# Designing a nanobody against PMI1

A methionine, with its flexible, oily side chain, sits beside a proline in a loop of PLASTID MOVEMENT IMPAIRED 1 (PMI1) from Arabidopsis thaliana. Nearby strands carry a mixture of charged and hydrophobic residues. This protein is the target, and the binder is a nanobody of 120 residues.

Target sequence: LVRIGMQKLSCLLSVEVVAAQNLPASMNGLRLGVCVRKKETKDGAVQTMPCRVSQGSADFEETLFIKCHVYYSPANGKGSPAKFEARPFLFYLFAVDAKELEFGRHVVDLSELIQESVEKMNYEGARVRQWDMNWGLSGKAKGGELALKLGFQI

Starting nanobody: EVQLVESGGGLVQPGGSLRLSCAASGFTFSSEYWIGWVRRAPGKGEELVARISGSGDSTSYADSVKGRFTISADISKNTAYLQMNSLRVEDTAVYYCARDYSELWDFDYWGQGTLVTVSS

Computed backbone of the complex, before any changes:
């Protein structure tokens, strides 16, 4: 049992998928989706509804919620801060009707977001639980961007 | 044969609540399917409202309803629900329950629809 002595934190990862933008004209008419899944176990994949590219943009305006757990060792009050086990998620844009196309992949570790939120509260008194992401795309979508807002709830 | 039967629509005032039900038969909820609520307002195309995985572990909402609507499933009753709170006039539409087969992101089976009218 690899997590002996750790506590289990139940989390809800929120992924607001705003838009894919500045896409080349060659992509107009394609149906795009955004997939989010656990990187390590390859299970729990969640995808947006397909969104058709029009004038270089696919405006998803959809929020995904994914139940997950993050294990951690609590702070001990002797200067040892809480330590959170890695919980990486894989994000990628895909074309529904042309799954062979690749537009780049991005990894976000939920444990790092939680750690940042804890640190901001401890040192600045600021509650930070949302992160705006604007990721450059590659492949056929080179020059474009994927706009997301990531968050979590406990 | 696969069937989806919606119920729970009606007339409600702005700020009110309704709960829609979608009883499924001919298949069992599983991780292979998503069950969704799609709405069609007069003069408008289809809008995805909310979707839940057959396992119940993942959900998705249009940002226009996020925080007001909650989708859920009772696997033992093979039924999905849409709890609609803080209703607005713009939520007026026919609401369809549909099965979302993830390979093609096409809904392959649809219910008959249930009318929700939000009016003062």
């Amino acid at each position: 049992l690899v997590r002996i002595g750790m506590q289990k934190l139940s989390c809800l990862l929120s992924v607001e998928v705003v838009a894919a933008q500045n896409l080349p004209a060659s992509m107009n008419g394609l149906r795009l989706g955004v997939c989010v899944r656990k990187k390590e176990t390859k299970d729990g994949a969640v995808q947006t509804m397909p969104c058709r590219v029009s004038q270089g943009s696919a405006d998803f305006e959809e929020t995904l919620f994914i139940k997950c757990h993050v294990y951690y060792s609590p702070a001990n009050g002797k200067g040892s801060p809480a330590k959170f086990e890695a919980r990486p998620f894989l994000f990628y844009l895909f074309a529904v009707d042309a799954k062979e196309l690749e537009f780049g992949r991005h990894v976000v570790d939920l444990s790092e977001l939680i750690q940042e939120s804890v640190e901001k509260m401890n040192y600045e008194g600021a509650r930070v639980r949302q992160w705006d992401m604007n990721w450059g795309l590659s492949g056929k979508a080179k020059g474009g961007e994927l706009a997301l807002k990531l968050g979590f709830q406990i | 044969e696969v069937q989806l039967v919606e119920s729970g629509g009606g007339l409600v005032q702005p700020g009110g609540s309704l709960r829609l039900s979608c009883a499924a038969s001919g298949f069992t909820f599983s991780s292979e399917y998503w069950i969704g609520w799609v709405r069609r307002a007069p003069g408008k195309g289809e809008e995805l409202v909310a979707r839940i995985s057959g396992s119940g572990d993942s959900t998705s909402y249009a940002d226009s309803v996020k925080g007001r609507f909650t989708i859920s499933a009772d696997i033992s009753k093979n039924t999905a629900y849409l709890q609609m709170n803080s209703l607005r006039v713009e939520d007026t539409a026919v609401y369809y329950c549909a099965r979302d087969y993830s390979e093609l992101w096409d809904f392959d089976y649809w219910g008959q629809g249930t009318l929700v009218t939000v009016s003062s």

All structures and binding outcomes described here are computed, and none is measured. Numbering runs sequentially along each chain, without an antibody numbering scheme. Each variant is compared with the baseline, the best design up to that point.

## G56Y + D57E + L104F

What happens with G56Y + D57E in the binder's CDR2 loop and L104F in CDR3?

The variant fares just as poorly as the start in the prediction. Neither design settles into a reliable position on PMI1, so there are no contacts by which to judge the new aromatic rings or the longer acidic side chain. The start remains the baseline.

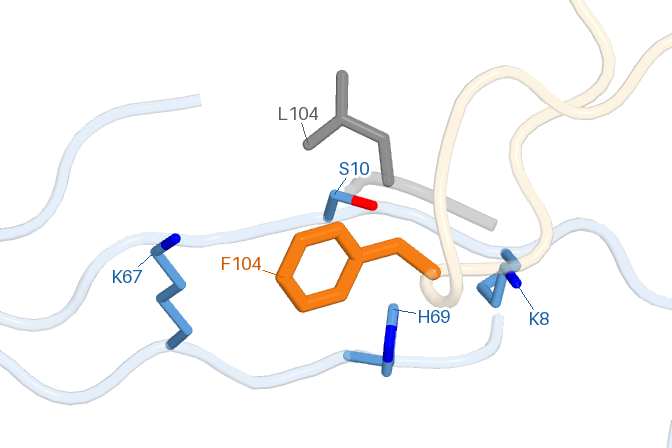
L104F is shown near target K8, S10, K67 and H69, with the old binder laid onto the new pose, the old side chain gray, the new one orange and target residues blue. Dashes in these pictures mark polar contacts in a single prediction; the discussion ignores those that don't recur across predictions.

## S102G + W105Y + D106S

How does the design respond to S102G + W105Y + D106S in CDR3?

It comes out far ahead in the prediction and becomes the baseline. Where the start has no dependable placement, binder Y105 now rests against target M49 and P50, nonpolar side chains that suit an aromatic ring. Binder G102 and S106 make no lasting contact. The tyrosine is the visible link, but the other mutations may help the loop reach the target, so the credit belongs to the set.

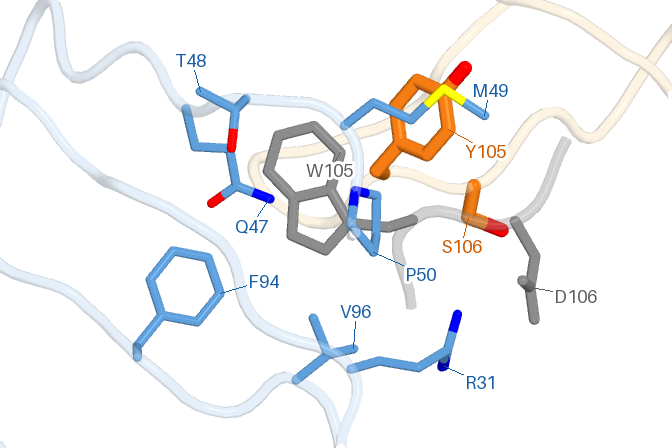
W105Y + D106S appear with target R31, Q47, T48, M49, P50, F94 and V96.

## Y101S + G102P

What does Y101S + G102P do in the same loop?

The pair is strongly favored by the calculation and is kept. Binder position 101 has no stable contact before or after, and P102 only grazes target Q47, which the glycine does not engage.

The larger changes lie elsewhere. Binder Y105 trades target M49 for F94 and K99, framework L48 settles against target E62, and framework D63 loses a hydrogen bond to the E62 backbone. Replacing a flexible glycine and removing a bulky ring may reshape CDR3, although their separate effects are unknown.

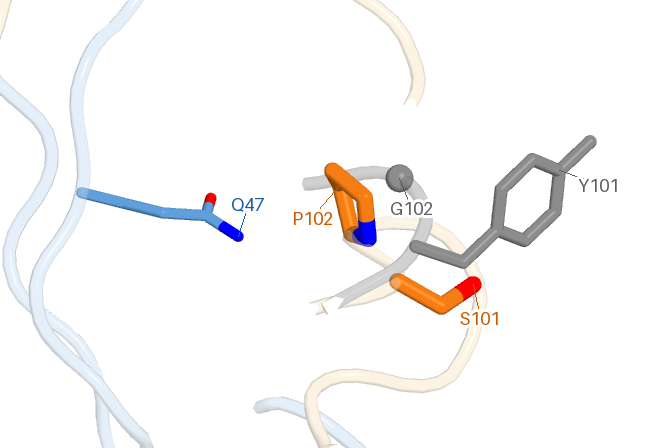
Y101S + G102P are drawn with target Q47, the old binder superimposed on the new pose.

## S58Y + D63N

How do S58Y in CDR2 and D63N in the framework fare together?

This variant is predicted to bind more tightly, and both mutations carry forward. Binder S58 only brushes target V46, F65 and I66, whereas Y58 lies against G44, V46 and I66.

Binder D63 holds a negative charge close to target E16. Neutral N63 keeps the backbone pairing with target E61 and the hydrogen bond to T63, and adds hydrogen bonds to E16 and E61. Turning a repulsion into a hydrogen bond is a plausible source of the gain, but this variant does not separate it from the added packing.

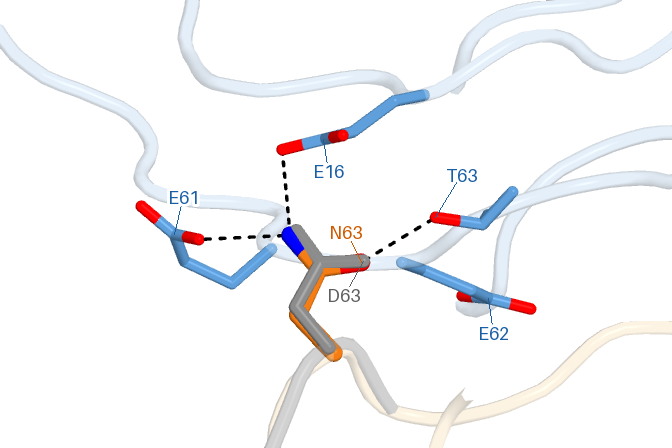
D63N is shown among target E16, E61, E62 and T63.

## E32R + K66A + E103T

What follows from E32R + K66A + E103T, which alter charges in CDR1, the framework and CDR3?

The prediction is essentially unchanged, and the baseline stays. Binder K66 forms a salt bridge with target E16, hydrogen-bonds to T63 and leans on T63 and F65, all of which alanine gives up. Binder Y58 also loses target G44, and binder N63 loses its packing against E16 and a hydrogen bond to E61. Binder position 32 stays unengaged, while 103 skims target K99 either way. The contacts do not explain why these losses cost so little.

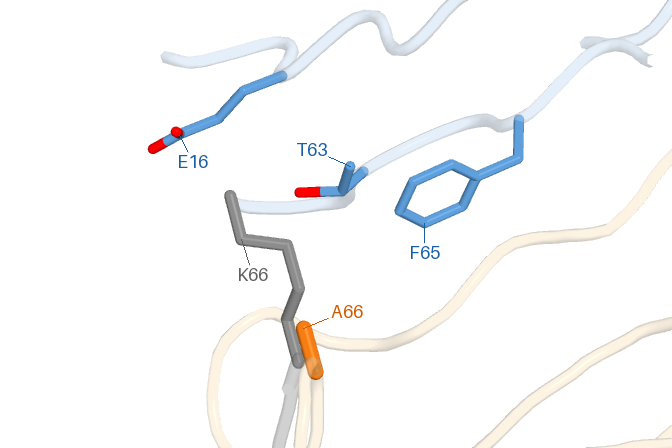
K66A is pictured with target E16, T63 and F65.

## K66A

What does K66A do by itself?

It is computed to be slightly favorable and joins the baseline. The binder again loses its salt bridge to target E16 and the lysine's contacts with T63 and F65, leaving A66 in faint touch with T63. Perhaps the cost of immobilizing a lysine and stripping away its water offsets what those interactions provide.

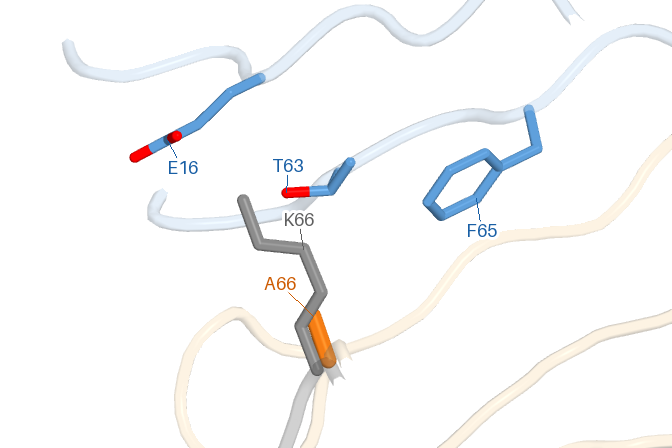
K66A alone is seen beside target E16, T63 and F65.

## E32R + S106A

Does E32R + S106A, in CDR1 and CDR3, change the outlook?

The calculation shows no real preference, so neither is kept. Binder R32, like the glutamate, finds no steady partner, and A106 drops the serine's glancing contact with target M49. Binder Y58 gains a hydrogen bond to the backbone of target D43, while the backbone of binder P102 loses one that it makes to target Q47 in the baseline. These small shifts may cancel.

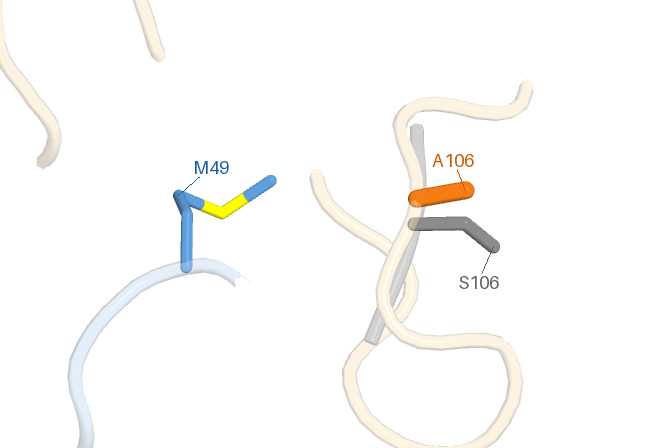
S106A is drawn with target M49.

## F29V + S31R + E32N

How does CDR1 respond to F29V + S31R + E32N?

The variant comes out level in the prediction and is not adopted. Binder positions 29 and 32 make no stable contact in either form. Unlike the serine, R31 reaches target D43, packing against it and forming a salt bridge. An ion pair at the rim of an interface may be worth little because water competes for both charges.

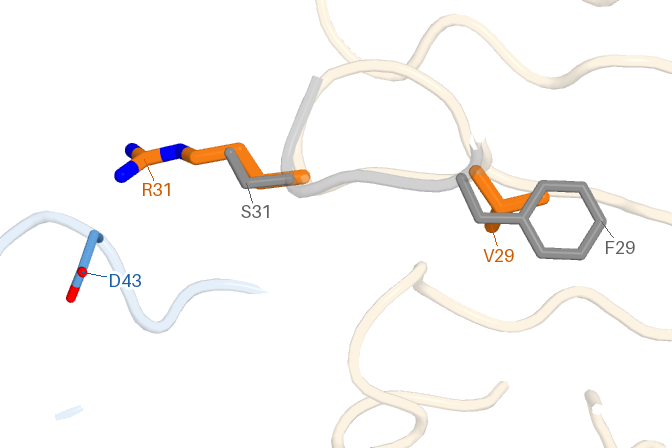
F29V + S31R appear with target D43.

## R51L + Y58M + T59M + Y105W

What comes of R51L + Y58M + T59M in CDR2 together with Y105W in CDR3?

The set is heavily disfavored by the calculation and is dropped. Binder R51 forms a salt bridge with target E62, hydrogen-bonds to the Q47 backbone and lies along M49. Leucine does none of this. Packing also disappears between binder L48, D57 and S60 and target E62, K67 and L64, respectively.

The other mutations look milder. Binder M58 keeps the tyrosine's partners, M59 adds packing against target F65 and K67, and W105 keeps its neighbors while adding a hydrogen bond to Q47. Binder W34 also picks up target A45. Loss of the arginine is therefore the likeliest cause, though it is not isolated.

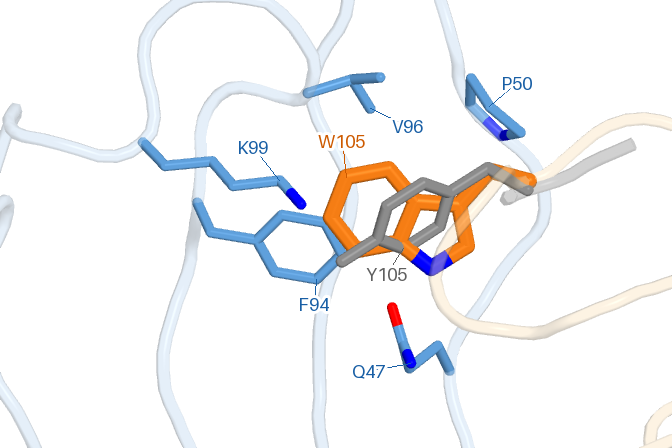
Y105W is shown against target Q47, P50, F94, V96 and K99.

## F29V + E32N + D100Y + E103S + L104E

Where does F29V + E32N in CDR1 lead when joined by D100Y + E103S + L104E in CDR3?

The combination is predicted to be helpful and becomes the baseline. Binder D100 has no lasting contact, but Y100 presses against target M49, and aromatic rings pair well with methionine's polarizable sulfur. The other mutated positions have no steady target contact before or after. This points toward Y100, although indirect effects on loop shape remain possible.

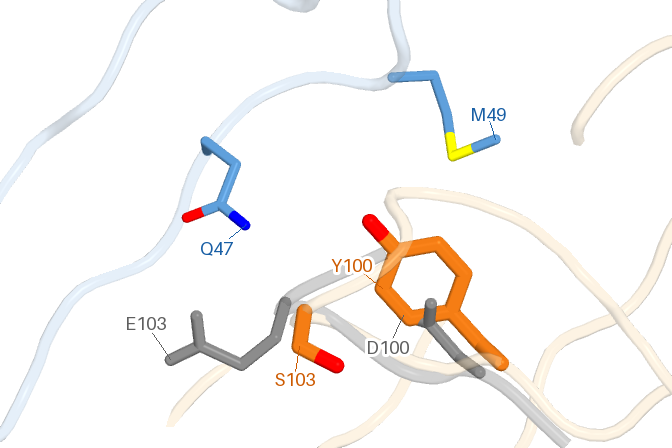
D100Y + E103S are pictured with target Q47 and M49.

## Y58N

What is the effect of Y58N in CDR2?

It is predicted to be harmless but brings no gain, so tyrosine stays. Binder N58 keeps contact with target V46 and loses G44 and I66. The ring's wider reach thus seems dispensable, which suggests that D63N may be the more important half of S58Y + D63N.

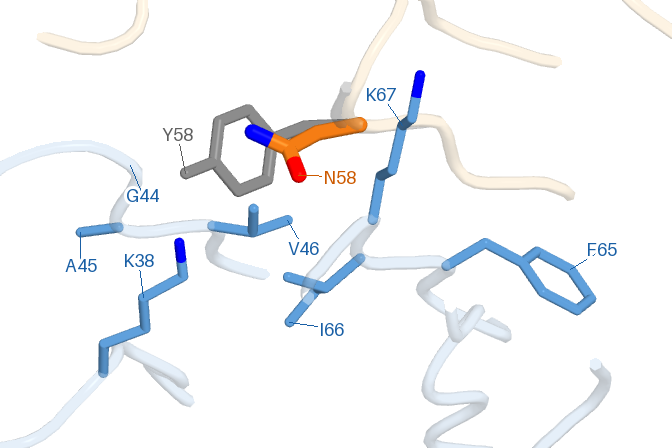
Y58N is drawn among target K38, G44, A45, V46, F65, I66 and K67.

## W34E + R51T + Y100V

How does the binder take W34E + R51T + Y100V, one mutation in each CDR?

It is predicted to bind far more weakly, and the baseline stands. Binder E34 loses the tryptophan's contact with target V46, T51 loses the arginine's links to Q47, M49 and E62, and V100 scarcely reaches M49. Binder L48 and S60 also lose their packing against target E62 and L64, and P102 loses its backbone hydrogen bond to Q47.

Both variants that replace R51 fall far behind, which strengthens the case for arginine. Here, however, the missing aromatic rings could share the blame.

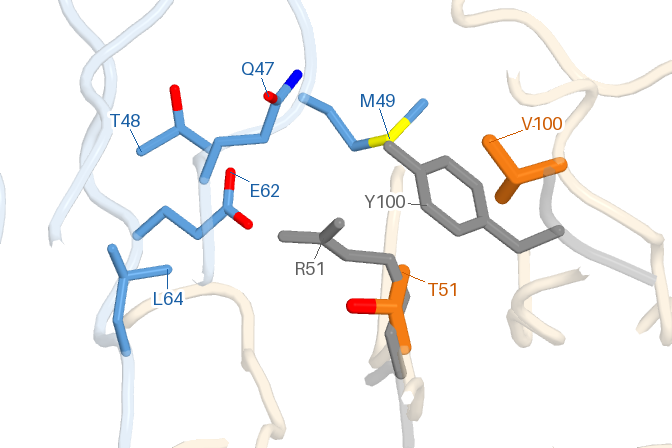
R51T + Y100V appear with target Q47, T48, M49, E62 and L64.

## V29I + N32R + G54P

What about V29I + N32R in CDR1 with G54P in CDR2?

The set is computed to be about neutral and is left out. None of these binder positions engages PMI1 steadily with either side chain, which probably accounts for the lack of effect.

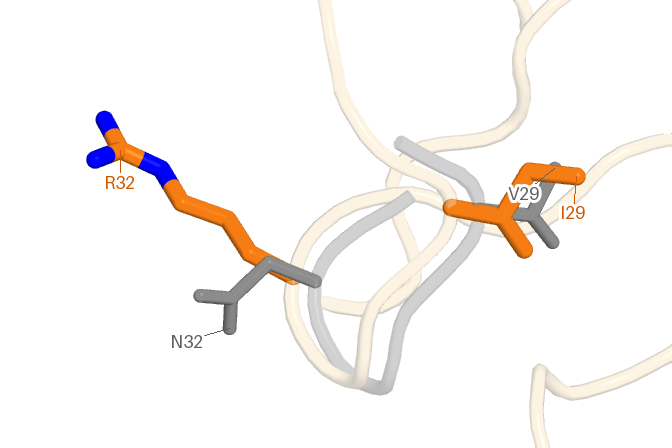
V29I + N32R are shown with no target residue near enough to draw.

## V29I + N32R + P102Q

And how does V29I + N32R fare with P102Q in CDR3?

The prediction is close to a tie, so the baseline holds. The CDR1 positions again have no partner. Binder Q102 replaces the proline's backbone hydrogen bond to target Q47 with hydrogen bonds to Q47 and the A45 backbone. Binder Y100 gains a hydrogen bond to Q47, while Y105 loses target V96. Proline itself appears not to be essential, and the extra polar contacts yield no net predicted benefit.

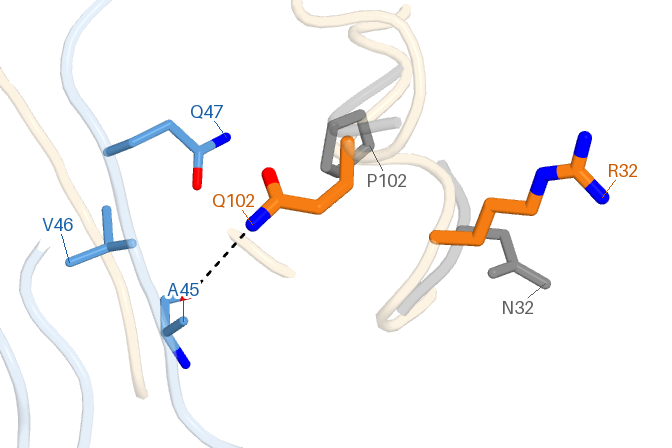
N32R + P102Q are seen with target A45, V46 and Q47.

## V29I + S31R

What does V29I + S31R do in CDR1?

It leaves predicted binding about where it is and is not carried forward. Neither position holds a target contact before or after, so the salt bridge seen earlier between binder R31 and target D43 does not recur. The backbone hydrogen bond from binder P102 to target Q47 disappears without evident cost.

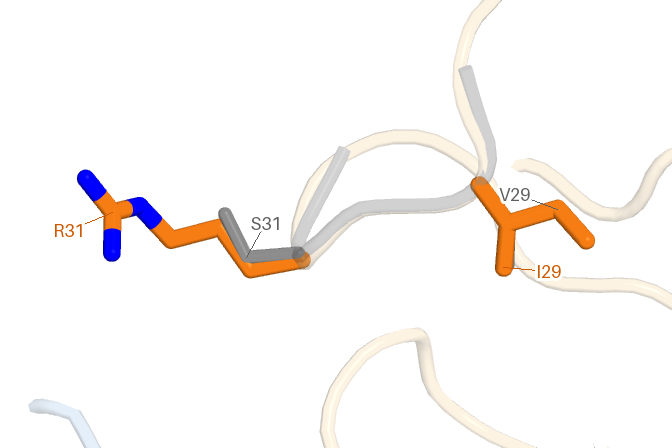
V29I + S31R are pictured without target residues, as none lies close enough.

## What does PMI1 want from a binder?

The best design overall comes from the variant F29V + E32N + D100Y + E103S + L104E, which also inherits S58Y + D63N + K66A + Y101S + S102P + W105Y + D106S relative to the start. It comes out far ahead of the start in the prediction, with a confidently modelled interface.

Final nanobody: EVQLVESGGGLVQPGGSLRLSCAASGFTVSSNYWIGWVRRAPGKGEELVARISGSGDYTSYANSVAGRFTISADISKNTAYLQMNSLRVEDTAVYYCARYSPSEYSFDYWGQGTLVTVSS

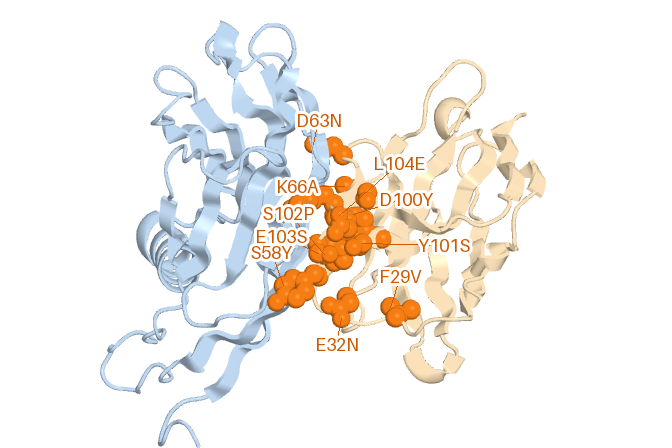
The whole final complex shows the target in pale blue and the binder in pale orange, with side chains that differ from the start as orange spheres.

The predictions favor a binder that pairs with the target strand running from E61 to K67. Binder D57, T59, Y61 and N63 make backbone hydrogen bonds to target K67, F65, T63 and E61, respectively. At binder position 63, a neutral amide appears to suit the acidic surroundings better than aspartate.

They also favor surrounding target M49 with binder L48, R51, Y100 and F107. Arginine at 51 seems especially valuable, since it also connects target E62 and the Q47 backbone. Aromatic side chains cover the neighboring surfaces, with binder W34 on target V46 and binder Y105 against Q47, P50, F94, V96 and K99.

Binder positions 58 and 102 tolerate some change, and alanine is slightly preferred to lysine at 66. Mutations at 29, 31 and 32 show no clear benefit of their own. The predictions argue against placing an acid near target E16, replacing binder R51 with a short uncharged residue, or stripping away the rings over V46 and M49, although each warning rests on mutations made in combination.